Designing an antibody Fv against the organic hydroperoxide resistance transcriptional regulator

Target, the organic hydroperoxide resistance transcriptional regulator of Corynebacterium gerontici: MARSSNEDRAAFLLYQGARVMQRIFHAYLDEWNITYTQYLVLRQLWQRDGQTLTELADPLDLDSGTLSPLLRRMENAGLIERKVVDLDYRLKRLFLTQRSKDIQPQVAKMNAEMAEELQLGDQEVDALESLVNKLMAR

Starting heavy and light chains, each numbered sequentially: VH: QVQLVQSGAEVKKPGASVKVSCKASGYTLTNSYFSWVRQAPGQGLEWMGWIIRRNGETNYAQKLQGRVTMTTDTSTSTAYMELRSLRSDDTAVYYCARHSVVYVYVLRLWGRGTLVTVSS VL: DIQMTQSPSSVSASVGDRVTITCRASQGIFSKLAWYQQKPGKAPKLLIYAASRLRSGVPSRFSGSGSGTDFTLTISSLQPEDFATYYCQQAFSPSLTFGGGTKVEIK

Here is the predicted structure of the unmutated complex.
Amino acid sequence: MARSSNEDRAAFLLYQGARVMQRIFHAYLDEWNITYTQYLVLRQLWQRDGQTLTELADPLDLDSGTLSPLLRRMENAGLIERKVVDLDYRLKRLFLTQRSKDIQPQVAKMNAEMAEELQLGDQEVDALESLVNKLMAR
Amino acid sequence: QVQLVQSGAEVKKPGASVKVSCKASGYTLTNSYFSWVRQAPGQGLEWMGWIIRRNGETNYAQKLQGRVTMTTDTSTSTAYMELRSLRSDDTAVYYCARHSVVYVYVLRLWGRGTLVTVSS
Amino acid sequence: DIQMTQSPSSVSASVGDRVTITCRASQGIFSKLAWYQQKPGKAPKLLIYAASRLRSGVPSRFSGSGSGTDFTLTISSLQPEDFATYYCQQAFSPSLTFGGGTKVEIK
């Protein structure tokens, strides 16, 4: 029996999974007028506020050409603000605004509901992580 | 936990209208669909229609088209269902239900119901 | 509208019995089927969605199967709290429809 290669099947499955997950997140995040990529930045800052652009870029695997306009839009929307707080006054850090802090507990409820409905198992997610790490050559 | 709290029982005469409310309380995570489902005494479940909270879009059961209006008040997280030109066979328990965000036509959370009795 | 035909309309069973309830859609709905449990005087509760996925907190004696037009709800070993009416509902079309219900009664 002939079938598509594992690489071709994986590419299609990742494409489908990403579209579905982003549609689900959009349905939730629209309540707060934030995009998925803005959510990813907020998620980093909710874990540790006051990060530099470089500290945000690394875990998100985004270049500065993508991240800088994103952060500017987030500032304009009142989600984050930039401050100089280090002894090196040339270095600016990004901080949550009250609006973003108010969203955080609602996101926790969103994540709880999503987890209950999707019921993704630890084994499934571990396998996906292994696959994605291979693709990123890590 | 999210709860759907419905307005109290009502008694109406034929030809009147009734408006039932359904307020989401607790954490309310969704720009989701709300359905109304009714159940006449001893009968099965009958879907009446849904409304999308964020834009007010509705879809009504064909049988009830022209007699039902569904609305929402975003500021109070409340959904409403109004049924006009009531008849005795509209006597039923009226449930509101919140749809799943993931599986959009699945009714995940239900109110406790509102009895509407239509009698002379 | 998609018609949902549920059978049997009632079943008498004893504690410990295996109970099977069927639901047929008038057209293919893939796996977009939900099952609800309703006890007298109470609102329905979601048991199963996507034909076979149990809602969190639903006992494992409940299972769902099927795709396309033919679906089954099974209770592997009936318990006293399972005496209720069960409804299927197609979740494929924007115009939601329910099956007629199956009342599971004590024999």

All structures and binding effects here are computed rather than measured, and may be mistaken.

1. What does heavy S100->D + light Y49->K do to the starting design? Result: It is predicted to diminish binding greatly, so the start remains the parent sequence. Originally, heavy S100 hydrogen-bonds to target E117, while light Y49 rests against that glutamate and hydrogen-bonds to its backbone and to target Q119. The candidate cannot be placed reliably on the target. An aspartate beside a glutamate could be repelled, and losing the ring could cost packing, but the two effects cannot be separated.

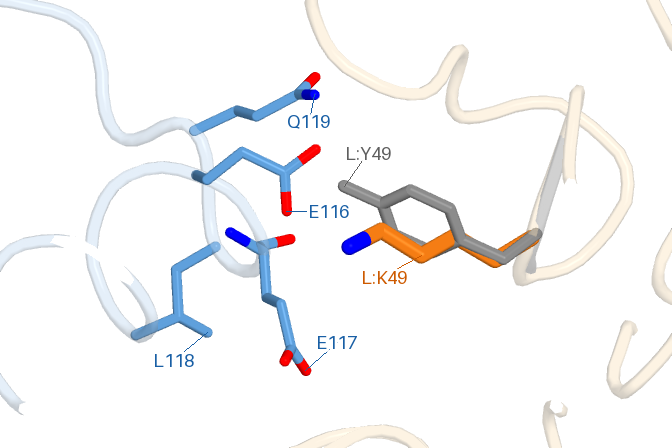
Light Y49->K laid onto the parent's pose, with the old side chain gray, the new one orange, and target E116, E117, L118 and Q119 blue. Dashes in these pictures mark polar contacts in a single prediction; the description keeps to bonds found in a majority of the models.

2. How does heavy V101->L + light R53->K fare? Result: The pair is expected to help, and both changes enter the parent sequence. Heavy L101 lies against target Y28, as the valine did. Light R53 only grazed target L118, whereas K53 hydrogen-bonds to its backbone. Elsewhere, heavy L29 gains contact with target E31. A fuller hydrophobic fit or the new hydrogen bond could account for the gain.

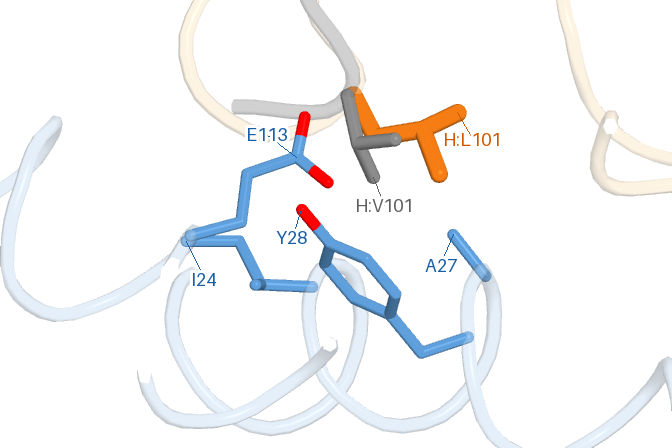
Heavy V101->L with target I24, A27, Y28 and E113.

3. What follows from light Y49->S alone? Result: It is expected to hurt badly and is dropped. In the parent, this framework tyrosine leans on target E117 and hydrogen-bonds to target Q119 and the backbone of E116 and E117. With serine, no dependable binding arrangement emerges. Serine keeps a hydroxyl, but probably lacks the reach and packing surface that a ring supplies.

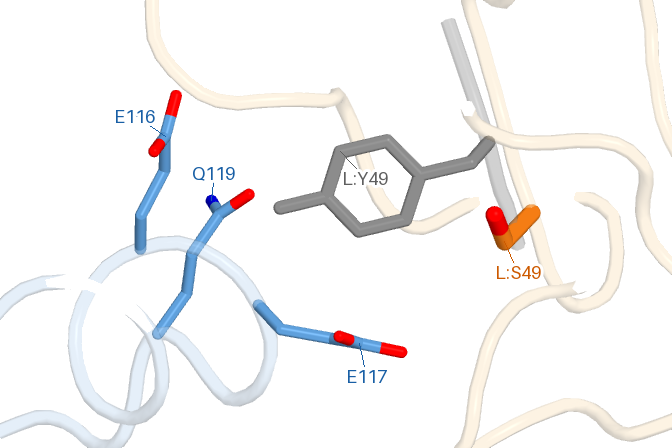
Light Y49->S with target E116, E117 and Q119.

4. What about heavy L29->F + light Y49->H? Result: This candidate is predicted to boost binding and becomes the parent sequence. In the first heavy loop, F29 keeps the leucine's contacts with target Y28 and E31 and adds W32, an aromatic neighbor that plausibly suits a phenyl ring. Light H49 retains the packing and backbone hydrogen bond at target E117, but gives up the bonds to E116 and Q119. Heavy Y103 also reaches target L118. This comparison cannot credit either change alone.

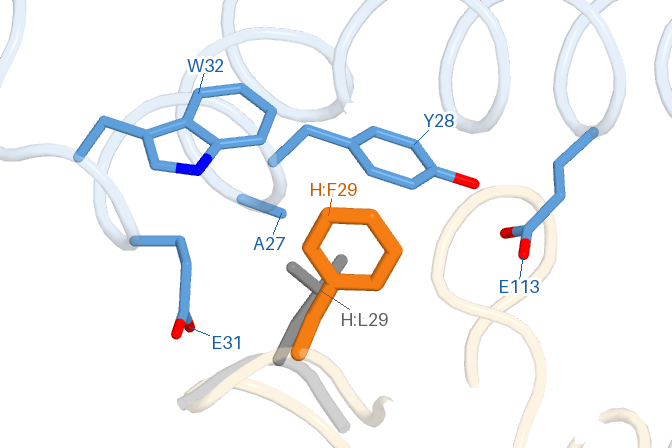
Heavy L29->F with target A27, Y28, E31, W32 and E113.

5. How does heavy F29->D + heavy R108->S compare? Result: Predicted binding is sharply diminished, and the parent sequence stays. Heavy F29 had nestled against target Y28, E31 and W32, while heavy R108, in the third loop, formed salt bridges with target E116 and E117. The candidate's position is too uncertain to assign contacts. Putting an acid near target E31 and removing a complementary positive charge could each be costly.

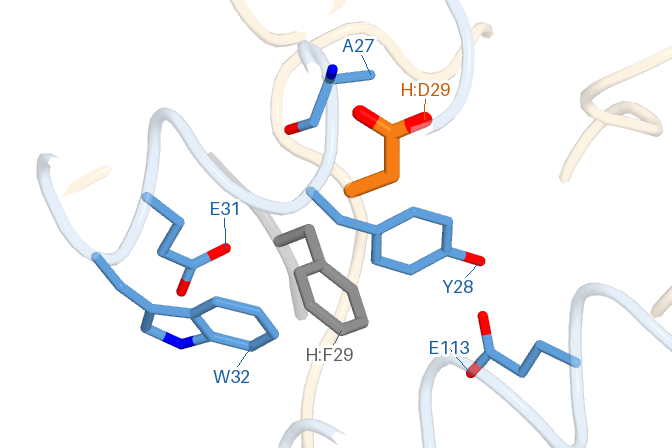
Heavy F29->D with target A27, Y28, E31, W32 and E113.

6. What is the effect of heavy T30->G? Result: It is expected to make little difference and is not kept. The threonine sits against target E31 and hydrogen-bonds to it through both backbone and side chain, whereas glycine hardly meets it. Heavy F29 also loses its packing with target E31 and W32, and heavy N31 its bond to the backbone of target A27. These losses leave the neutral outcome unexplained.

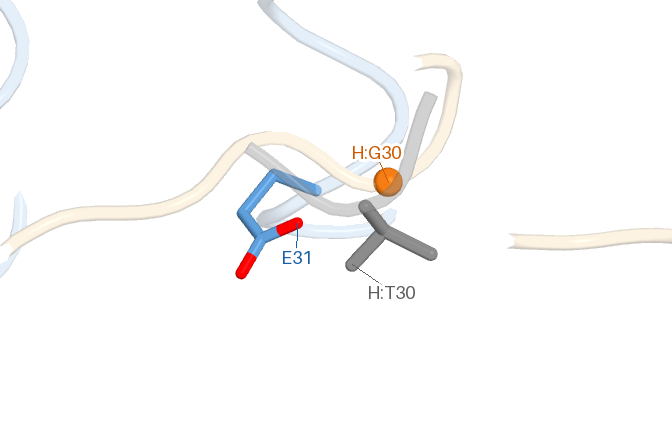
Heavy T30->G with target E31.

7. Where does heavy N31->L + light S56->Y lead? Result: The pair is expected to hurt, so neither change carries forward. Heavy N31 hydrogen-bonds to target D30 and the backbone of A27. Leucine touches target H26, A27 and D30, but its side chain cannot make those bonds. Light Y56 preserves the serine's packing and backbone bond with target E116. Elsewhere, light R55 gains a salt bridge to target E116, and heavy Y103 loses target L118. The missing asparagine bonds are a plausible cause, though not an isolated one.

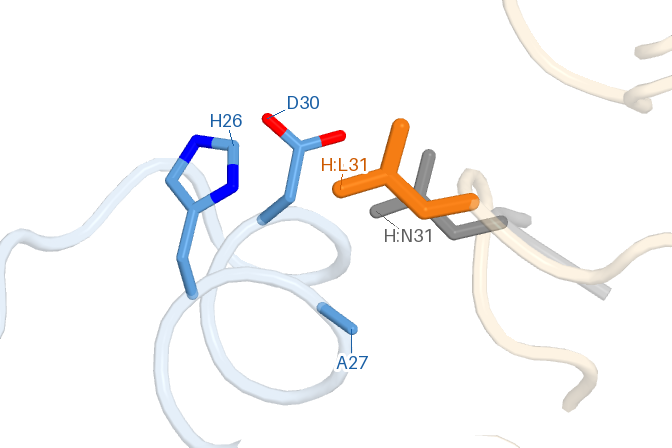
Heavy N31->L with target H26, A27 and D30.

8. What happens with heavy Y27->D? Result: The change is predicted to boost binding and joins the parent sequence. The tyrosine, in the first heavy loop, packed against and hydrogen-bonded to target E31 and Q106, while the aspartate has no lasting contact with the target. Heavy F29 also leaves target E31, and heavy R54 gains a salt bridge to it. Removing the bulky ring may let that glutamate pair with a better partner, though this explanation is indirect.

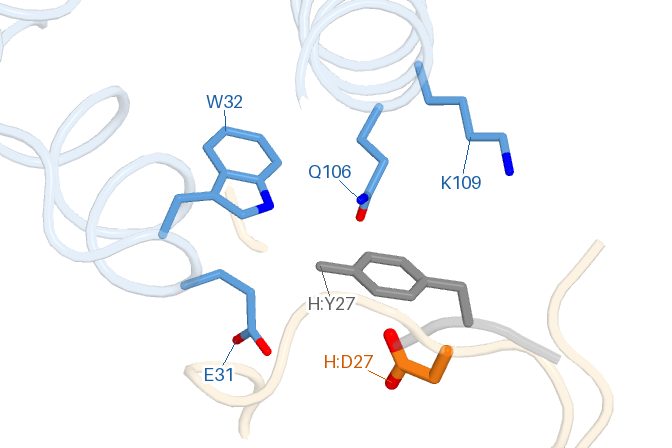
Heavy Y27->D with target E31, W32, Q106 and K109.

9. How does heavy V104->E turn out? Result: It is predicted to diminish binding greatly and is set aside. At this position in the third heavy loop, valine and glutamate both merely brush target R23, and no salt bridge appears. The contacts do not explain the drop. Possibly a negative charge is unwelcome in a loop that also faces target E116 and E117.

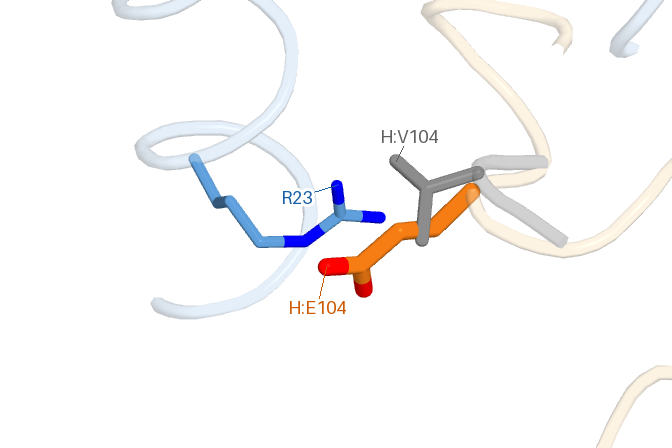
Heavy V104->E with target R23.

10. What comes of heavy F29->A + light L54->I? Result: The pair is expected to hurt severely, leaving the parent sequence in place. Heavy F29 now lies against target Y28, W32 and M110, and light L54 hydrogen-bonds through its backbone to target Q119. The candidate yields no trustworthy bound structure. Isoleucine could in principle keep a backbone bond, so the lost phenyl ring is the likelier culprit, but both changes may contribute.

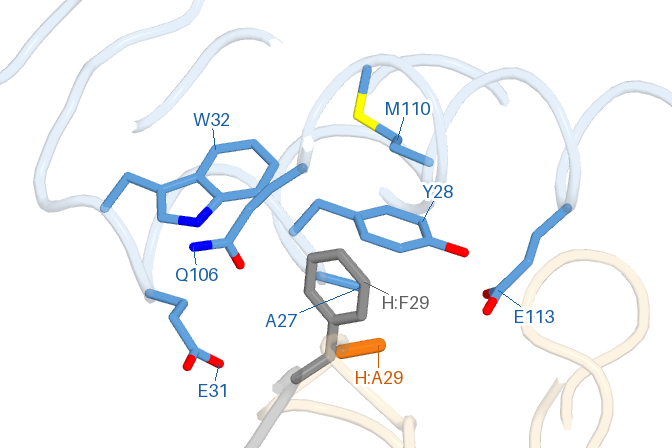
Heavy F29->A with nearby target residues, including Y28, E31, W32 and M110.

11. And heavy N31->H + heavy R108->Y? Result: Predicted binding falls steeply, and neither change is adopted. Heavy H31 touches target A27 and Y28 without the asparagine's hydrogen bonds. Heavy Y108 still rests on target E117, but offers a hydrogen bond to E116 in place of the arginine's salt bridges. Light K53 also lets go of target L118 and Q119, and light S56 loses its backbone bond to target E116. The cost may come from this wider loss of polar contacts.

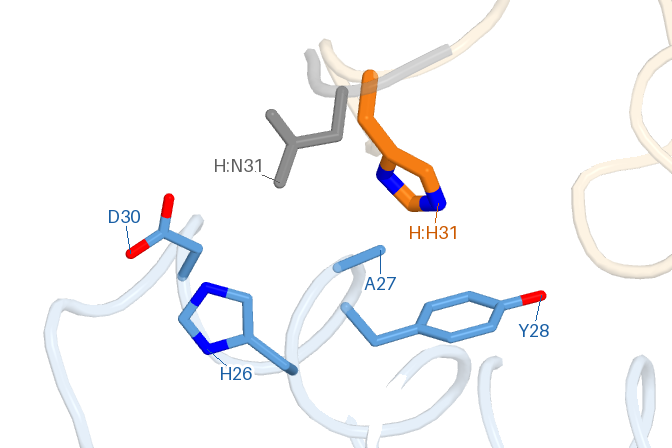
Heavy N31->H with target H26, A27, Y28 and D30.

12. What does heavy T28->S do? Result: Binding is predicted to stay about the same, so the parent sequence keeps threonine. Both residues only skim target E31 and Q106, and serine comes just within reach of target K109. The threonine's methyl group seems to matter little at this edge of the interface.

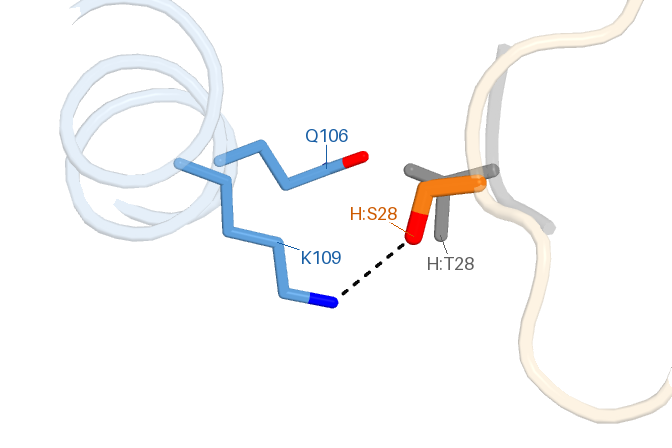
Heavy T28->S with target Q106 and K109.

13. How does heavy L101->T compare with the parent? Result: It is expected to hurt, and leucine stays. Both side chains meet target Y28 from the third heavy loop, so the contact partner alone gives no explanation. Threonine is shorter and more polar, and probably covers the aromatic ring less well.

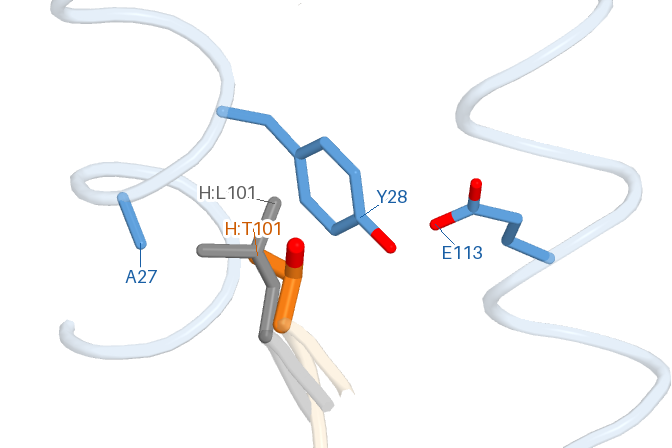
Heavy L101->T with target A27, Y28 and E113.

14. What if heavy F29->L restores the starting residue? Result: The change is predicted to diminish binding, so phenylalanine is retained. Leucine keeps target Y28 and touches E31, but no longer reaches W32 or M110. Heavy N31 also loses its hydrogen bond to target D30. Because this change comes alone, it supports a contribution from phenylalanine itself, probably through a better fit to the hydrophobic patch.

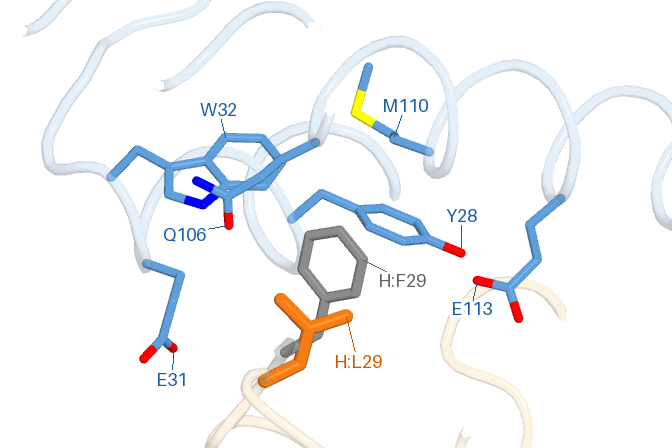
Heavy F29->L with target Y28, E31, W32, Q106, M110 and E113.

15. What is the effect of heavy T28->R + heavy R108->N? Result: The pair is expected to hurt, and the parent sequence stands. Where heavy T28 made only glancing contact, R28 brings a positive charge close to target K109. Heavy N108 hydrogen-bonds to target E117 but lacks the salt bridges to E116 and E117, and light S56 loses its packing with target E116. New repulsion, lost attraction or both could be responsible.

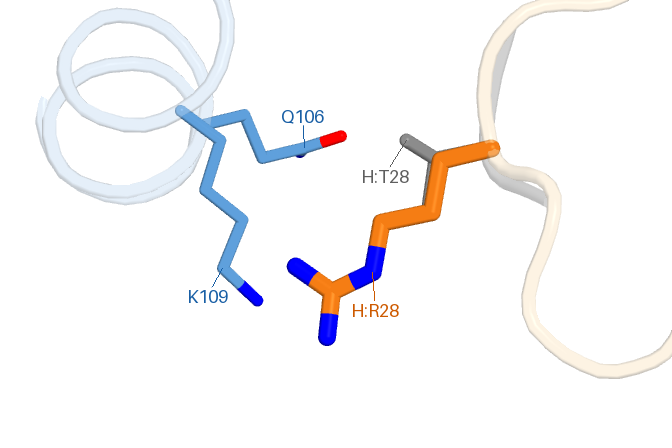
Heavy T28->R with target Q106 and K109.

The best design is candidate 8, which carries heavy Y27->D + heavy L29->F + heavy V101->L + light Y49->H + light R53->K. It is predicted to bind far better than the start, with moderate confidence in its modelled interface.

Its sequence is: VH: QVQLVQSGAEVKKPGASVKVSCKASGDTFTNSYFSWVRQAPGQGLEWMGWIIRRNGETNYAQKLQGRVTMTTDTSTSTAYMELRSLRSDDTAVYYCARHSLVYVYVLRLWGRGTLVTVSS VL: DIQMTQSPSSVSASVGDRVTITCRASQGIFSKLAWYQQKPGKAPKLLIHAASKLRSGVPSRFSGSGSGTDFTLTISSLQPEDFATYYCQQAFSPSLTFGGGTKVEIK

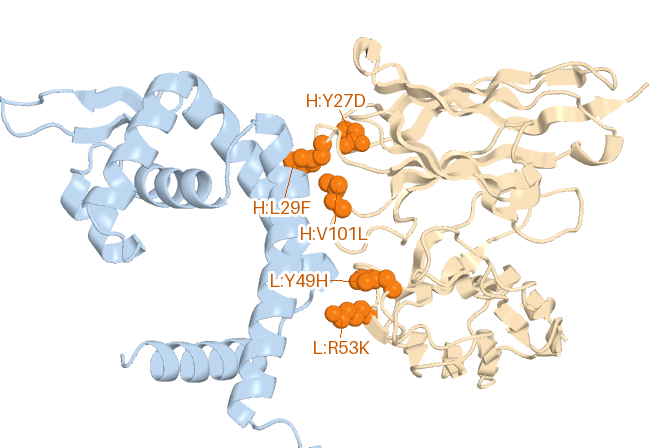
The final complex, with the target pale blue, the binder pale orange, and side chains that differ from the start as orange spheres.

Against this target, the predictions favor hydrophobic side chains on the nonpolar parts of its helices. Phenylalanine at heavy 29 covers target Y28, W32 and M110, and leucine at heavy 101 also meets Y28. Heavy V102 and Y103 pack around target E117 and L118, though neither is varied here.

Around that core, they favor polar partners for the target's acids: arginine at heavy 108 for E116 and E117, asparagine at heavy 31 for D30, and heavy R54 for D30 and E31. The first two are replaced only in paired changes and R54 never, so these preferences are less certain. Aspartate is preferred to tyrosine at heavy 27. In the light chain, a ring at position 49, histidine or tyrosine, suits target E117, while light K53, L54 and S56 make hydrogen bonds involving backbone atoms along target E116 to Q119.

The predictions disfavor smaller residues at heavy 29, threonine at heavy 101, serine at light 49 and glutamate at heavy 104. More tentatively, they argue against an acid at heavy 100, a positive charge beside target K109, and giving up the charge at heavy 108.